# Exploring the interface between a minibinder and Immunity protein 43

The starting design is a helical minibinder of 68 residues that lays its first, second and fourth helices, along with its tail, against Immunity protein 43 from Gammaproteobacteria. All structures and outcomes here are computer predictions, not measurements.

Target sequence: MKVYIVKPDTSYRFMYPEDEVYDSDFWEFKCNELAGKLPLHFTAYLSDKKEEPIPDIAWIGMSTFAFKEAVAEYMVEILEESGELLPFTVNDEQWYCLNILQKADDALDTEKSEYEYNEGGIKFGLKNIVLKAEKLPATGLFKIKGDNYTSTFCVDDQSTDEGVLGSFFCAVASGKLTGVTFQEVTLV

Starting binder: NQEVLDQAREIAQAIAAEDDRDEILQLLQKLQFLLEDNGMLSSMADVLDELDFGENEDIVKRFRPPRR

This is the structural model for those sequences.
């Protein structure tokens, strides 16, 4: 079993939802249900740096990941297990934004993980993340309370067929999908 | 709250001095964490607007919530 932080690939263009959506109280990805609370057909636009290509998986609104329609269909079982897909369009093309609802709040090893503090004792980050393998979900993507649901994690358990089929890492690698990178997390 | 803003400004200055886009992204996430954890996320755009990020303005722009 391995766990990765899913990171945006800064070689690709990012997205922003239209200002009304972005400024709303509902543009918050802290593992709370959003379906039925927003008008869910919104539009988004791409970052204005034209030299960067459009990715298969885009960072949207500084908050979460979005998927082209075909990419979302390709990995729909992984994504819907992990949360809810919120539909939107970019230039009349269908995309889906992932709102992760799967949590592993008990997985953070508070003895081996380390928060970052300044000289005055102000906490401003999680310096080292160590997760307890026994507390993780078997498949899909998840978030943890310990970093205020900021990072997106995925489980990669290639020891079983279900673990391979439920691995976001495997799906991205097999599909040769662009827009994300992976950082391995220490497990205990 | 002034200690939180002082730390936020230190992070923003580190972003302005950084050339590595992955490190800039990590620093932006730390800034967001700091401000959110202290109920001050609305200050993020103002903190970032105090500085000029040059060619990295495109990635920093991605972390400025719109102001209305």
């Amino acid at each position: 079993m391995k766990v990765y932080i899913v990171k945006p690939d800064t070689s690709y263009r990012f997205m922003y939802p239209e200002d009304e959506v972005y400024d709303s109280d509902f543009w918050e990805f802290k593992c709370n249900e959003l379906a039925g609370k927003l008008p869910l057909h919104f539009t988004a636009y791409l970052s204005d740096k034209k030299e960067e290509p459009i990715p298969d998986i885009a960072w949207i609104g500084m908050s979460t990941f979005a998927f082209k329609e075909a990419v979302a269909e390709y990995m729909v079982e992984i994504l819907e297990e992990s949360g809810e897909l919120l539909p939107f369009t970019v230039n009349d093309e269908q995309w889906y934004c992932l709102n992760i609802l799967q949590k592993a709040d008990d997985a953070l090893d508070t003895e081996k993980s380390e928060y970052e503090y300044n000289e005055g004792g102000i906490k401003f980050g999680l310096k080292n993340i160590v997760l307890k393998a026994e507390k993780l979900p078997a498949t899909g993507l998840f978030k943890i309370k310990g970093d205020n649901y900021t990072s997106t994690f995925c489980v990669d358990d290639q020891s079983t067929d279900e673990g391979v089929l439920g691995s976001f890492f495997c799906a991205v690698a097999s599909g040769k999908l662009t827009g994300v990178t992976f950082q391995e997390v220490t497990l205990v | 709250n002034q200690e939180v803003l002082d730390q936020a400004r230190e992070i923003a200055q580190a972003i302005a001095a950084e050339d590595d886009r992955d490190e800039i992204l990590q620093l932006l996430q730390k800034l967001q964490f700091l401000l959110e954890d202290n109920g001050m996320l609305s200050s993020m755009a103002d903190v970032l607007d105090e500085l000029d990020f040059g060619e990295n303005e495109d990635i920093v722009k991605r972390f400025r919530p719109p102001r209305r």

Helix 1 meets the target around I122. On helix 2, the binder's F33 nestles among target loop residues including F124 and D147, while its R21 reaches the target's T10. Helix 4 runs past the target's F14, Y16 and K49, and the tail lies along the target's Y22 and D23. Each new design is made from, and compared with, the best so far, called the baseline.

## Helix 1, helix 4 and the flanking loops

What does E3Q do in helix 1, where the glutamate rests against the target's I122? It is predicted to be neutral, and the baseline stays. Glutamine makes the same contact, which suggests that the charge matters little here.

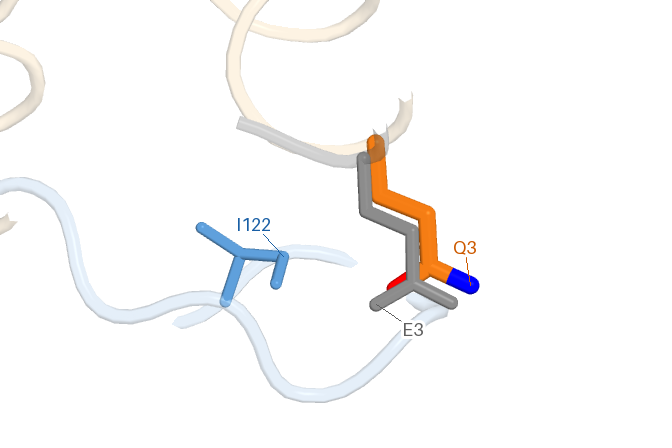
E3Q beside the target's I122, with the old side chain in gray, the new one in orange and the target residue in blue. Dashes in these pictures mark polar contacts in a single prediction; a bond that most other predictions lack is treated as absent in the text.

On helix 4, K61 forms a salt bridge with the target's D48, so how does K61Y fare? Predicted affinity increases, and this design becomes the baseline. The tyrosine lies against the target's Y16, while the binder's neighboring R62 gains a salt bridge to target D19 and a hydrogen bond to target Y45. In this setting, those gains may outweigh the lost charge pair.

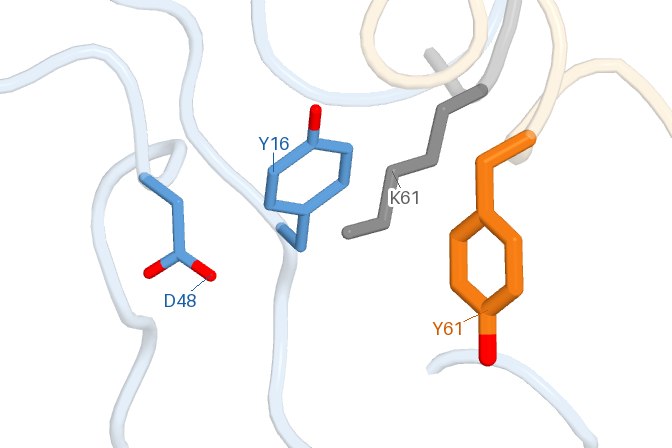
K61Y with the target's Y16 and D48.

What about P65G, at a tail proline with no consistent target contact? The design scores level with the baseline and is set aside. The glycine backbone hydrogen-bonds to the target's Y22, but the binder's R62 loses its links to target D19 and Y45, so the changes may cancel.

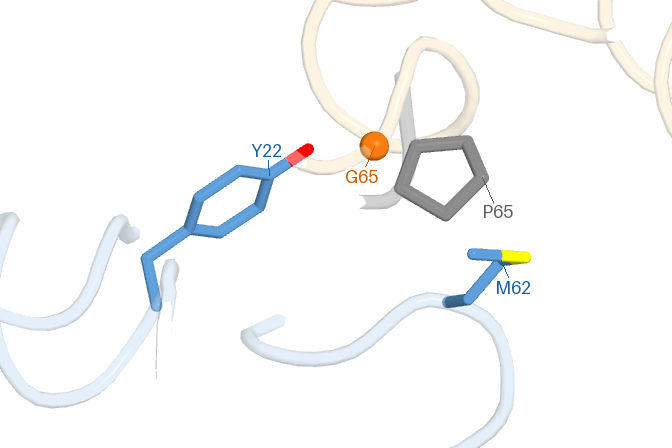
P65G with the target's Y22 and M62.

In the loop before helix 4, N56 only grazes the target's K49. Does N56Q matter? Predicted affinity is essentially unchanged, and asparagine stays. The longer amide finds no steady partner, so it appears to add nothing.

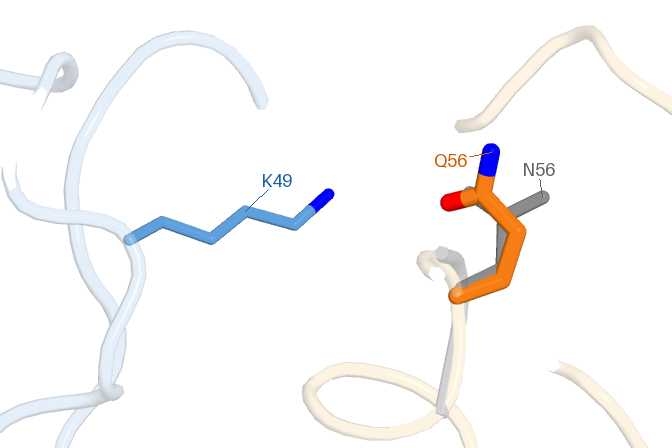
N56Q near the target's K49.

Back in helix 1, what happens when E3W puts a large aromatic ring in place of the glutamate touching target I122? This design scores below the baseline. Tryptophan still touches I122, but the binder's Q7 and F33 lose packing against target N118 and Y115, respectively. The bulk may unsettle the surrounding fit in a way that glutamine does not.

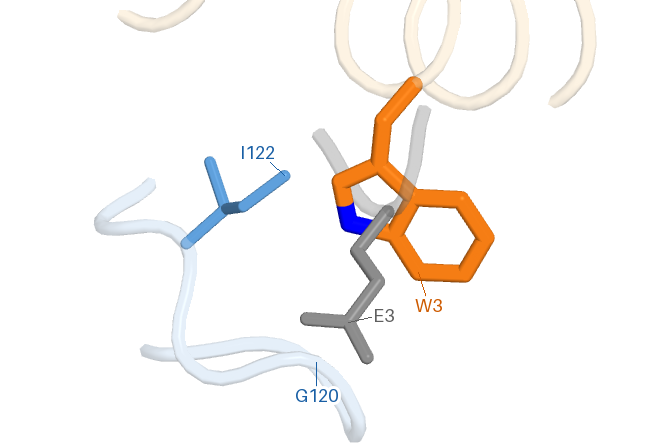
E3W with the target's G120 and I122.

And what does tryptophan do as N56W, replacing the asparagine that brushes target K49? The mutation is predicted to be deleterious. The ring makes no lasting contact, the binder's D58 loses a backbone hydrogen bond with target Y16, and its L25 leaves target P8. Since glutamine is tolerated, this loop may simply have trouble accommodating something so large.

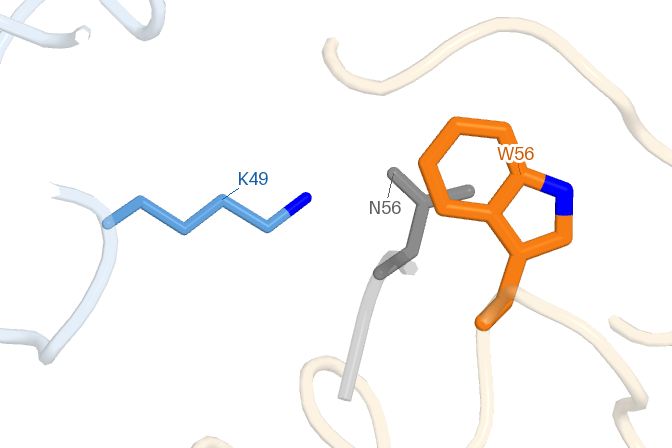
N56W near the target's K49.

The binder's R62 touches the target's Y16 and Y22, pairs with its D19, and hydrogen-bonds to its Y22 and Y45. What follows when R62A trims this side chain to a methyl group? The modelled interface improves, giving a new baseline that carries both K61Y and R62A.

Alanine sits against the target's F14 and makes backbone hydrogen bonds with target W59 and M62, the latter from main chain to main chain. The binder's D58 also settles onto F14, and its Q32 and P65 onto M62. A small residue probably lets the backbone approach the surface more closely, which can be worth more than a long side chain's polar contacts.

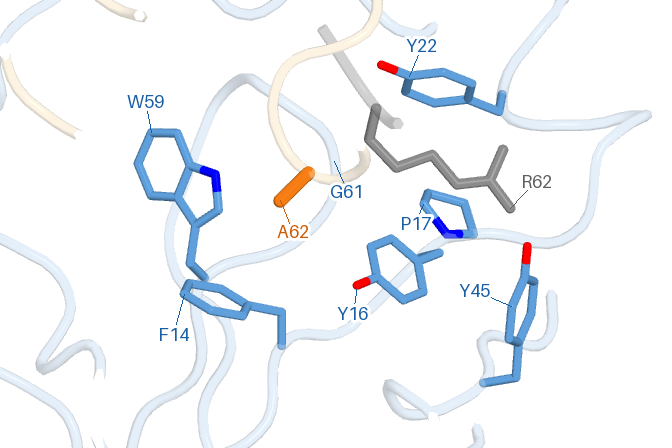
R62A among target residues including F14, Y16, Y22, Y45 and W59.

## Helix 2 and the tail

How does E36S fare, given that the binder's glutamate forms a salt bridge with the target's K30? It is predicted to be neutral and is not carried forward. Serine hydrogen-bonds to the same lysine, so an uncharged polar partner seems sufficient.

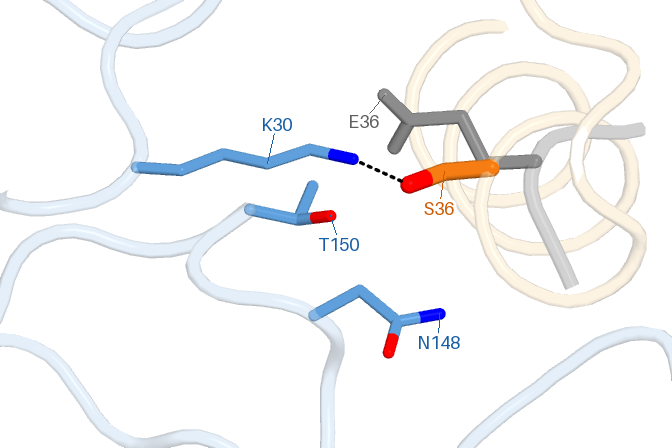
E36S with the target's K30, N148 and T150.

The binder's R21 lies against target T10 and hydrogen-bonds to its backbone, close to the like charge of target K49. What is the effect of R21L? Predicted affinity decreases sharply. Leucine still touches T10, but its side chain cannot donate a hydrogen bond, and the binder's D58 loses its contact with target F14 and its salt bridge to K49. Arginine may be an anchor that also helps position helix 4.

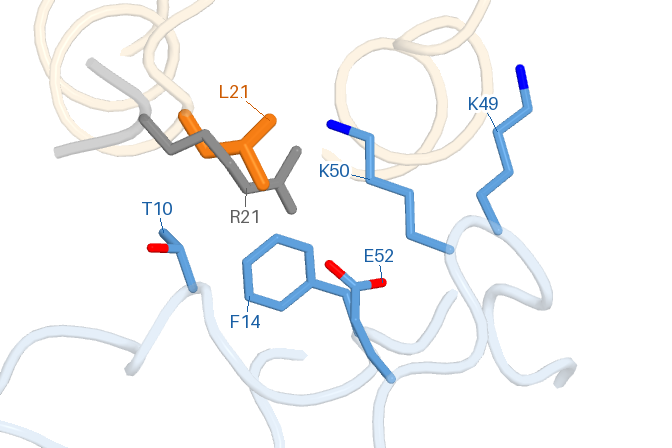
R21L with the target's T10, F14, K49 and E52.

In the tail, P66 leans on the target's Y22. What does P66F make of that spot? The modelled interface deteriorates. Phenylalanine finds no stable contact, and the binder's Q32 and D58 come away from target M62 and F14. Proline restricts the backbone and often fits well against aromatic rings, so its shape may count for more than hydrophobic size.

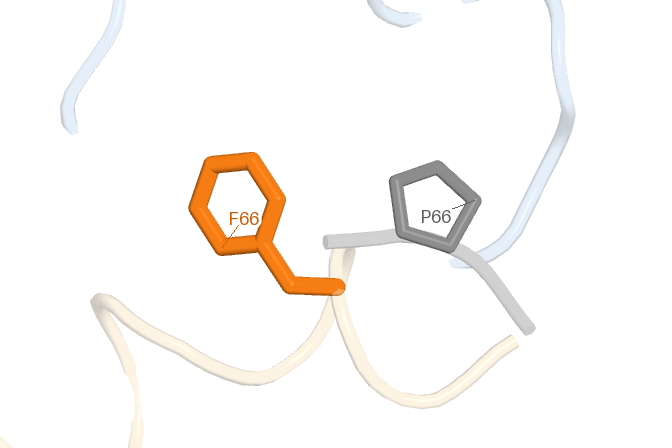
P66F, with the old binder superimposed on the new pose.

What happens when L25W enlarges the leucine that contacts target P8? The design scores about the same as the baseline, so leucine stays. Tryptophan keeps P8 and reaches the target's F14 and W59, but the binder's D58 loses its own contact with F14. The ring may be redistributing packing more than adding to it.

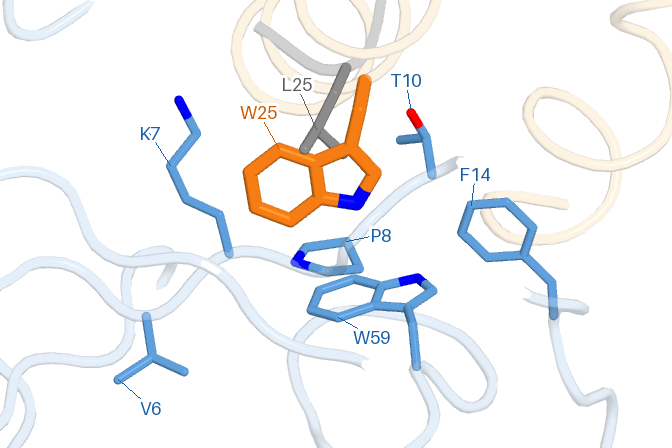
L25W among target residues including P8, F14 and W59.

The binder's D37 forms a salt bridge with target K123. What if D37G removes the side chain altogether? Predicted affinity holds about steady, and the baseline is unchanged. Glycine only skims the target's N148. The bridge appears dispensable, as surface charge pairs often are when water competes for both partners.

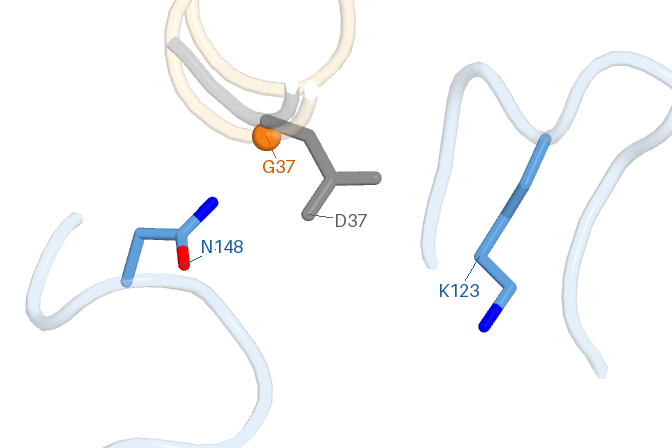
D37G with the target's K123 and N148.

How does a polar ring, introduced by R21H, compare with the arginine that touches and hydrogen-bonds to target T10? It scores far below the baseline. Histidine keeps the contact but loses the bond to the T10 backbone, and the binder's D58 again leaves target F14. Together with the leucine result, this suggests that the site needs both reach and a hydrogen bond donor.

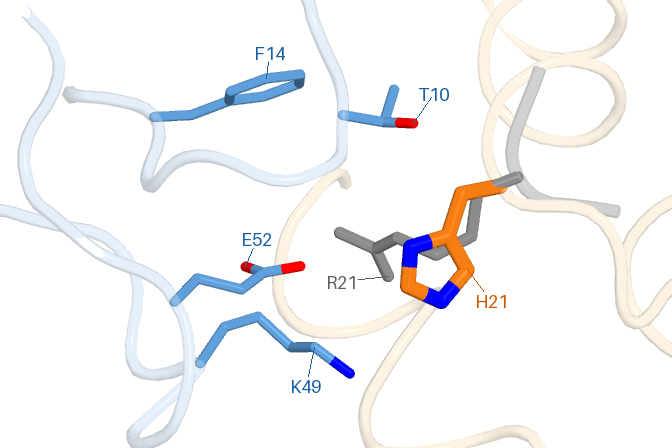
R21H with the target's T10, F14, K49 and E52.

## Around the target's K49, K123 and Y16

On helix 4, D58 contacts the target's F14 and K49, forms a salt bridge with that lysine, and has a backbone hydrogen bond with target Y16. What comes of D58N, which keeps the size and removes the charge? Predicted affinity decreases. Asparagine holds no steady contact, and the binder's E55 and I59 lose their links to K49 and F14. The negative charge probably helps seat this end of the helix.

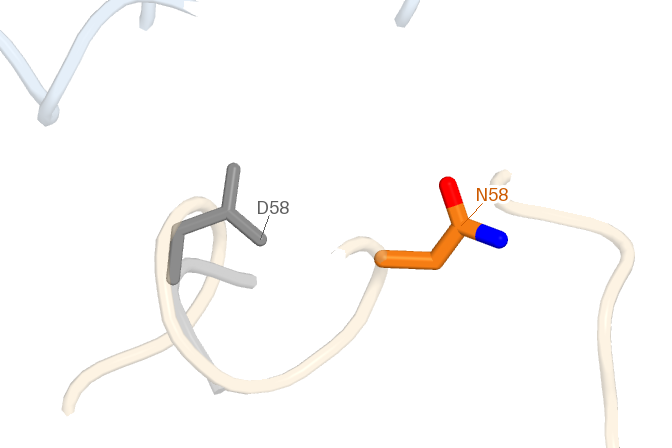
D58N, with the old binder overlaid on the new pose.

What about reversing a charge with D37K, where the helix 2 aspartate pairs with target K123? The mutation is predicted to be strongly deleterious. The new lysine touches target N148 but sits near the positive K123. The binder shifts its pose, and its R21 loses hold of target T10. Because glycine is tolerated here, repulsion or added bulk is a likelier cause than the missing salt bridge.

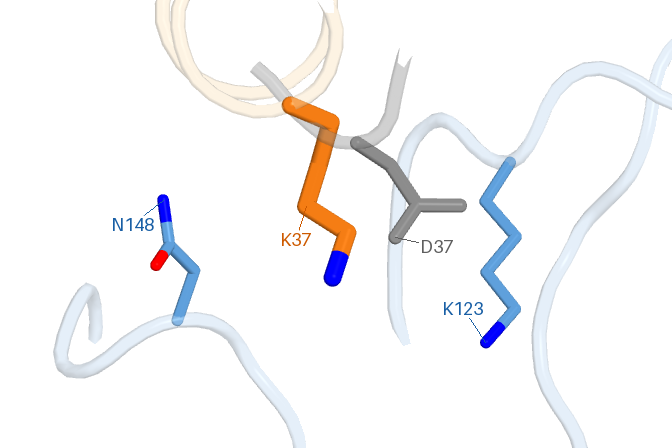
D37K with the target's K123 and N148.

How does D58Q fare, putting a longer, neutral amide in place of the aspartate that engages target F14, Y16 and K49? The modelled interface deteriorates severely. Glutamine retains the backbone hydrogen bond with Y16 but trades F14 and K49 for the target's D48. The binder's Y61 also loses Y16, and its A62 loses the bond to target W59. Both amides lack the charge, and glutamine's extra length may disturb the helix further.

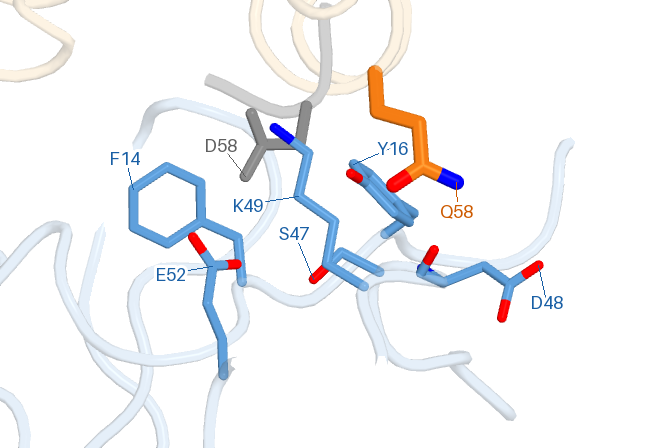
D58Q among target residues including F14, Y16, D48 and K49.

In the loop before helix 4, E55 makes a backbone hydrogen bond with target K49. Does E55G make a difference? The design scores far below the baseline. Glycine has no persistent contact, the binder's D58 leaves target F14, and its D37 loses the bridge to target K123. Glycine's flexibility may loosen the loop, since even a backbone contact can depend on the residue that shapes it.

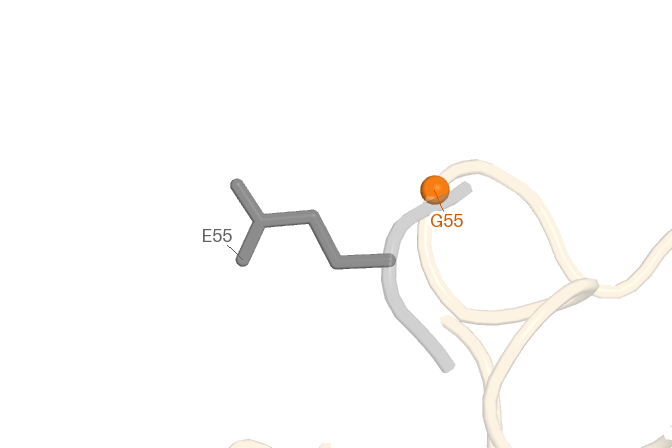
E55G, with the old binder superimposed on the new pose.

With alanine now at binder position 62, what does Y61K do in restoring lysine where tyrosine rests on target Y16? It is predicted to be beneficial, and the design becomes the baseline. Lysine keeps the Y16 contact and adds a hydrogen bond to target Y45, whereas in the starting design it pairs with target D48. The preference at position 61 thus reverses with its neighbor, perhaps because removing the binder's R62 frees Y45 and takes away an adjacent positive charge.

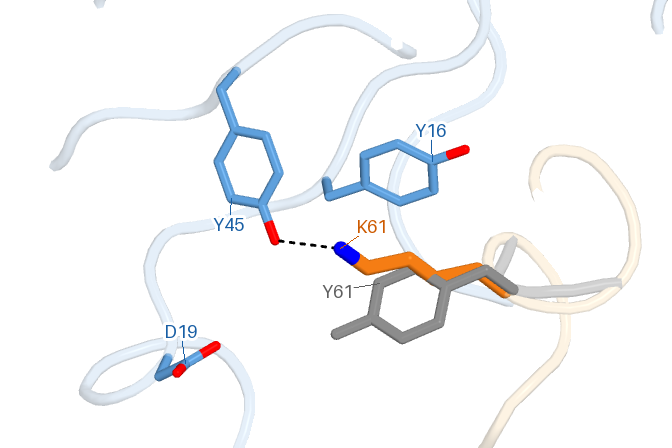
Y61K with the target's Y16, D19 and Y45.

## The whole interface

This last design is the best overall and scores far above the start. With position 61 back to lysine, R62A is the only difference between them, so the net predicted gain belongs to that mutation.

Final binder: NQEVLDQAREIAQAIAAEDDRDEILQLLQKLQFLLEDNGMLSSMADVLDELDFGENEDIVKAFRPPRR

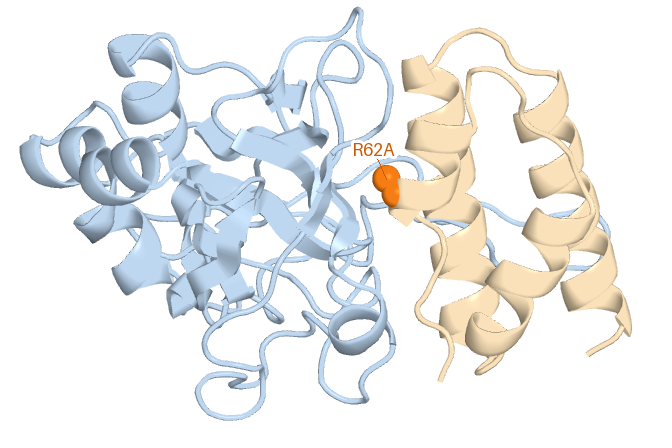
The final complex, with the target in pale blue, the binder in pale orange and the side chain changed by R62A as orange spheres.

The predictions favor a binder with a small residue, here alanine, at position 62, resting on target F14 and allowing backbone hydrogen bonds with target W59 and M62. Beside that alanine, they prefer lysine to tyrosine at 61, reaching target Y16 and Y45. They also favor arginine at 21 to bond with the target's T10 backbone, aspartate at 58 to pair with target K49, glutamate over glycine at 55, and proline over phenylalanine at 66, against target Y22. The binder's F33 remains nestled around target F124, though no mutation tests its contribution.

There is latitude for glutamine at binder positions 3 and 56, tryptophan at 25, serine at 36, and glycine at 37 and 65, each tried alone and none with a clear predicted gain. The predictions argue against tryptophan at 3 or 56, shorter replacements for the arginine at 21, neutral amides at 58, and a positive side chain at 37 facing the target's K123.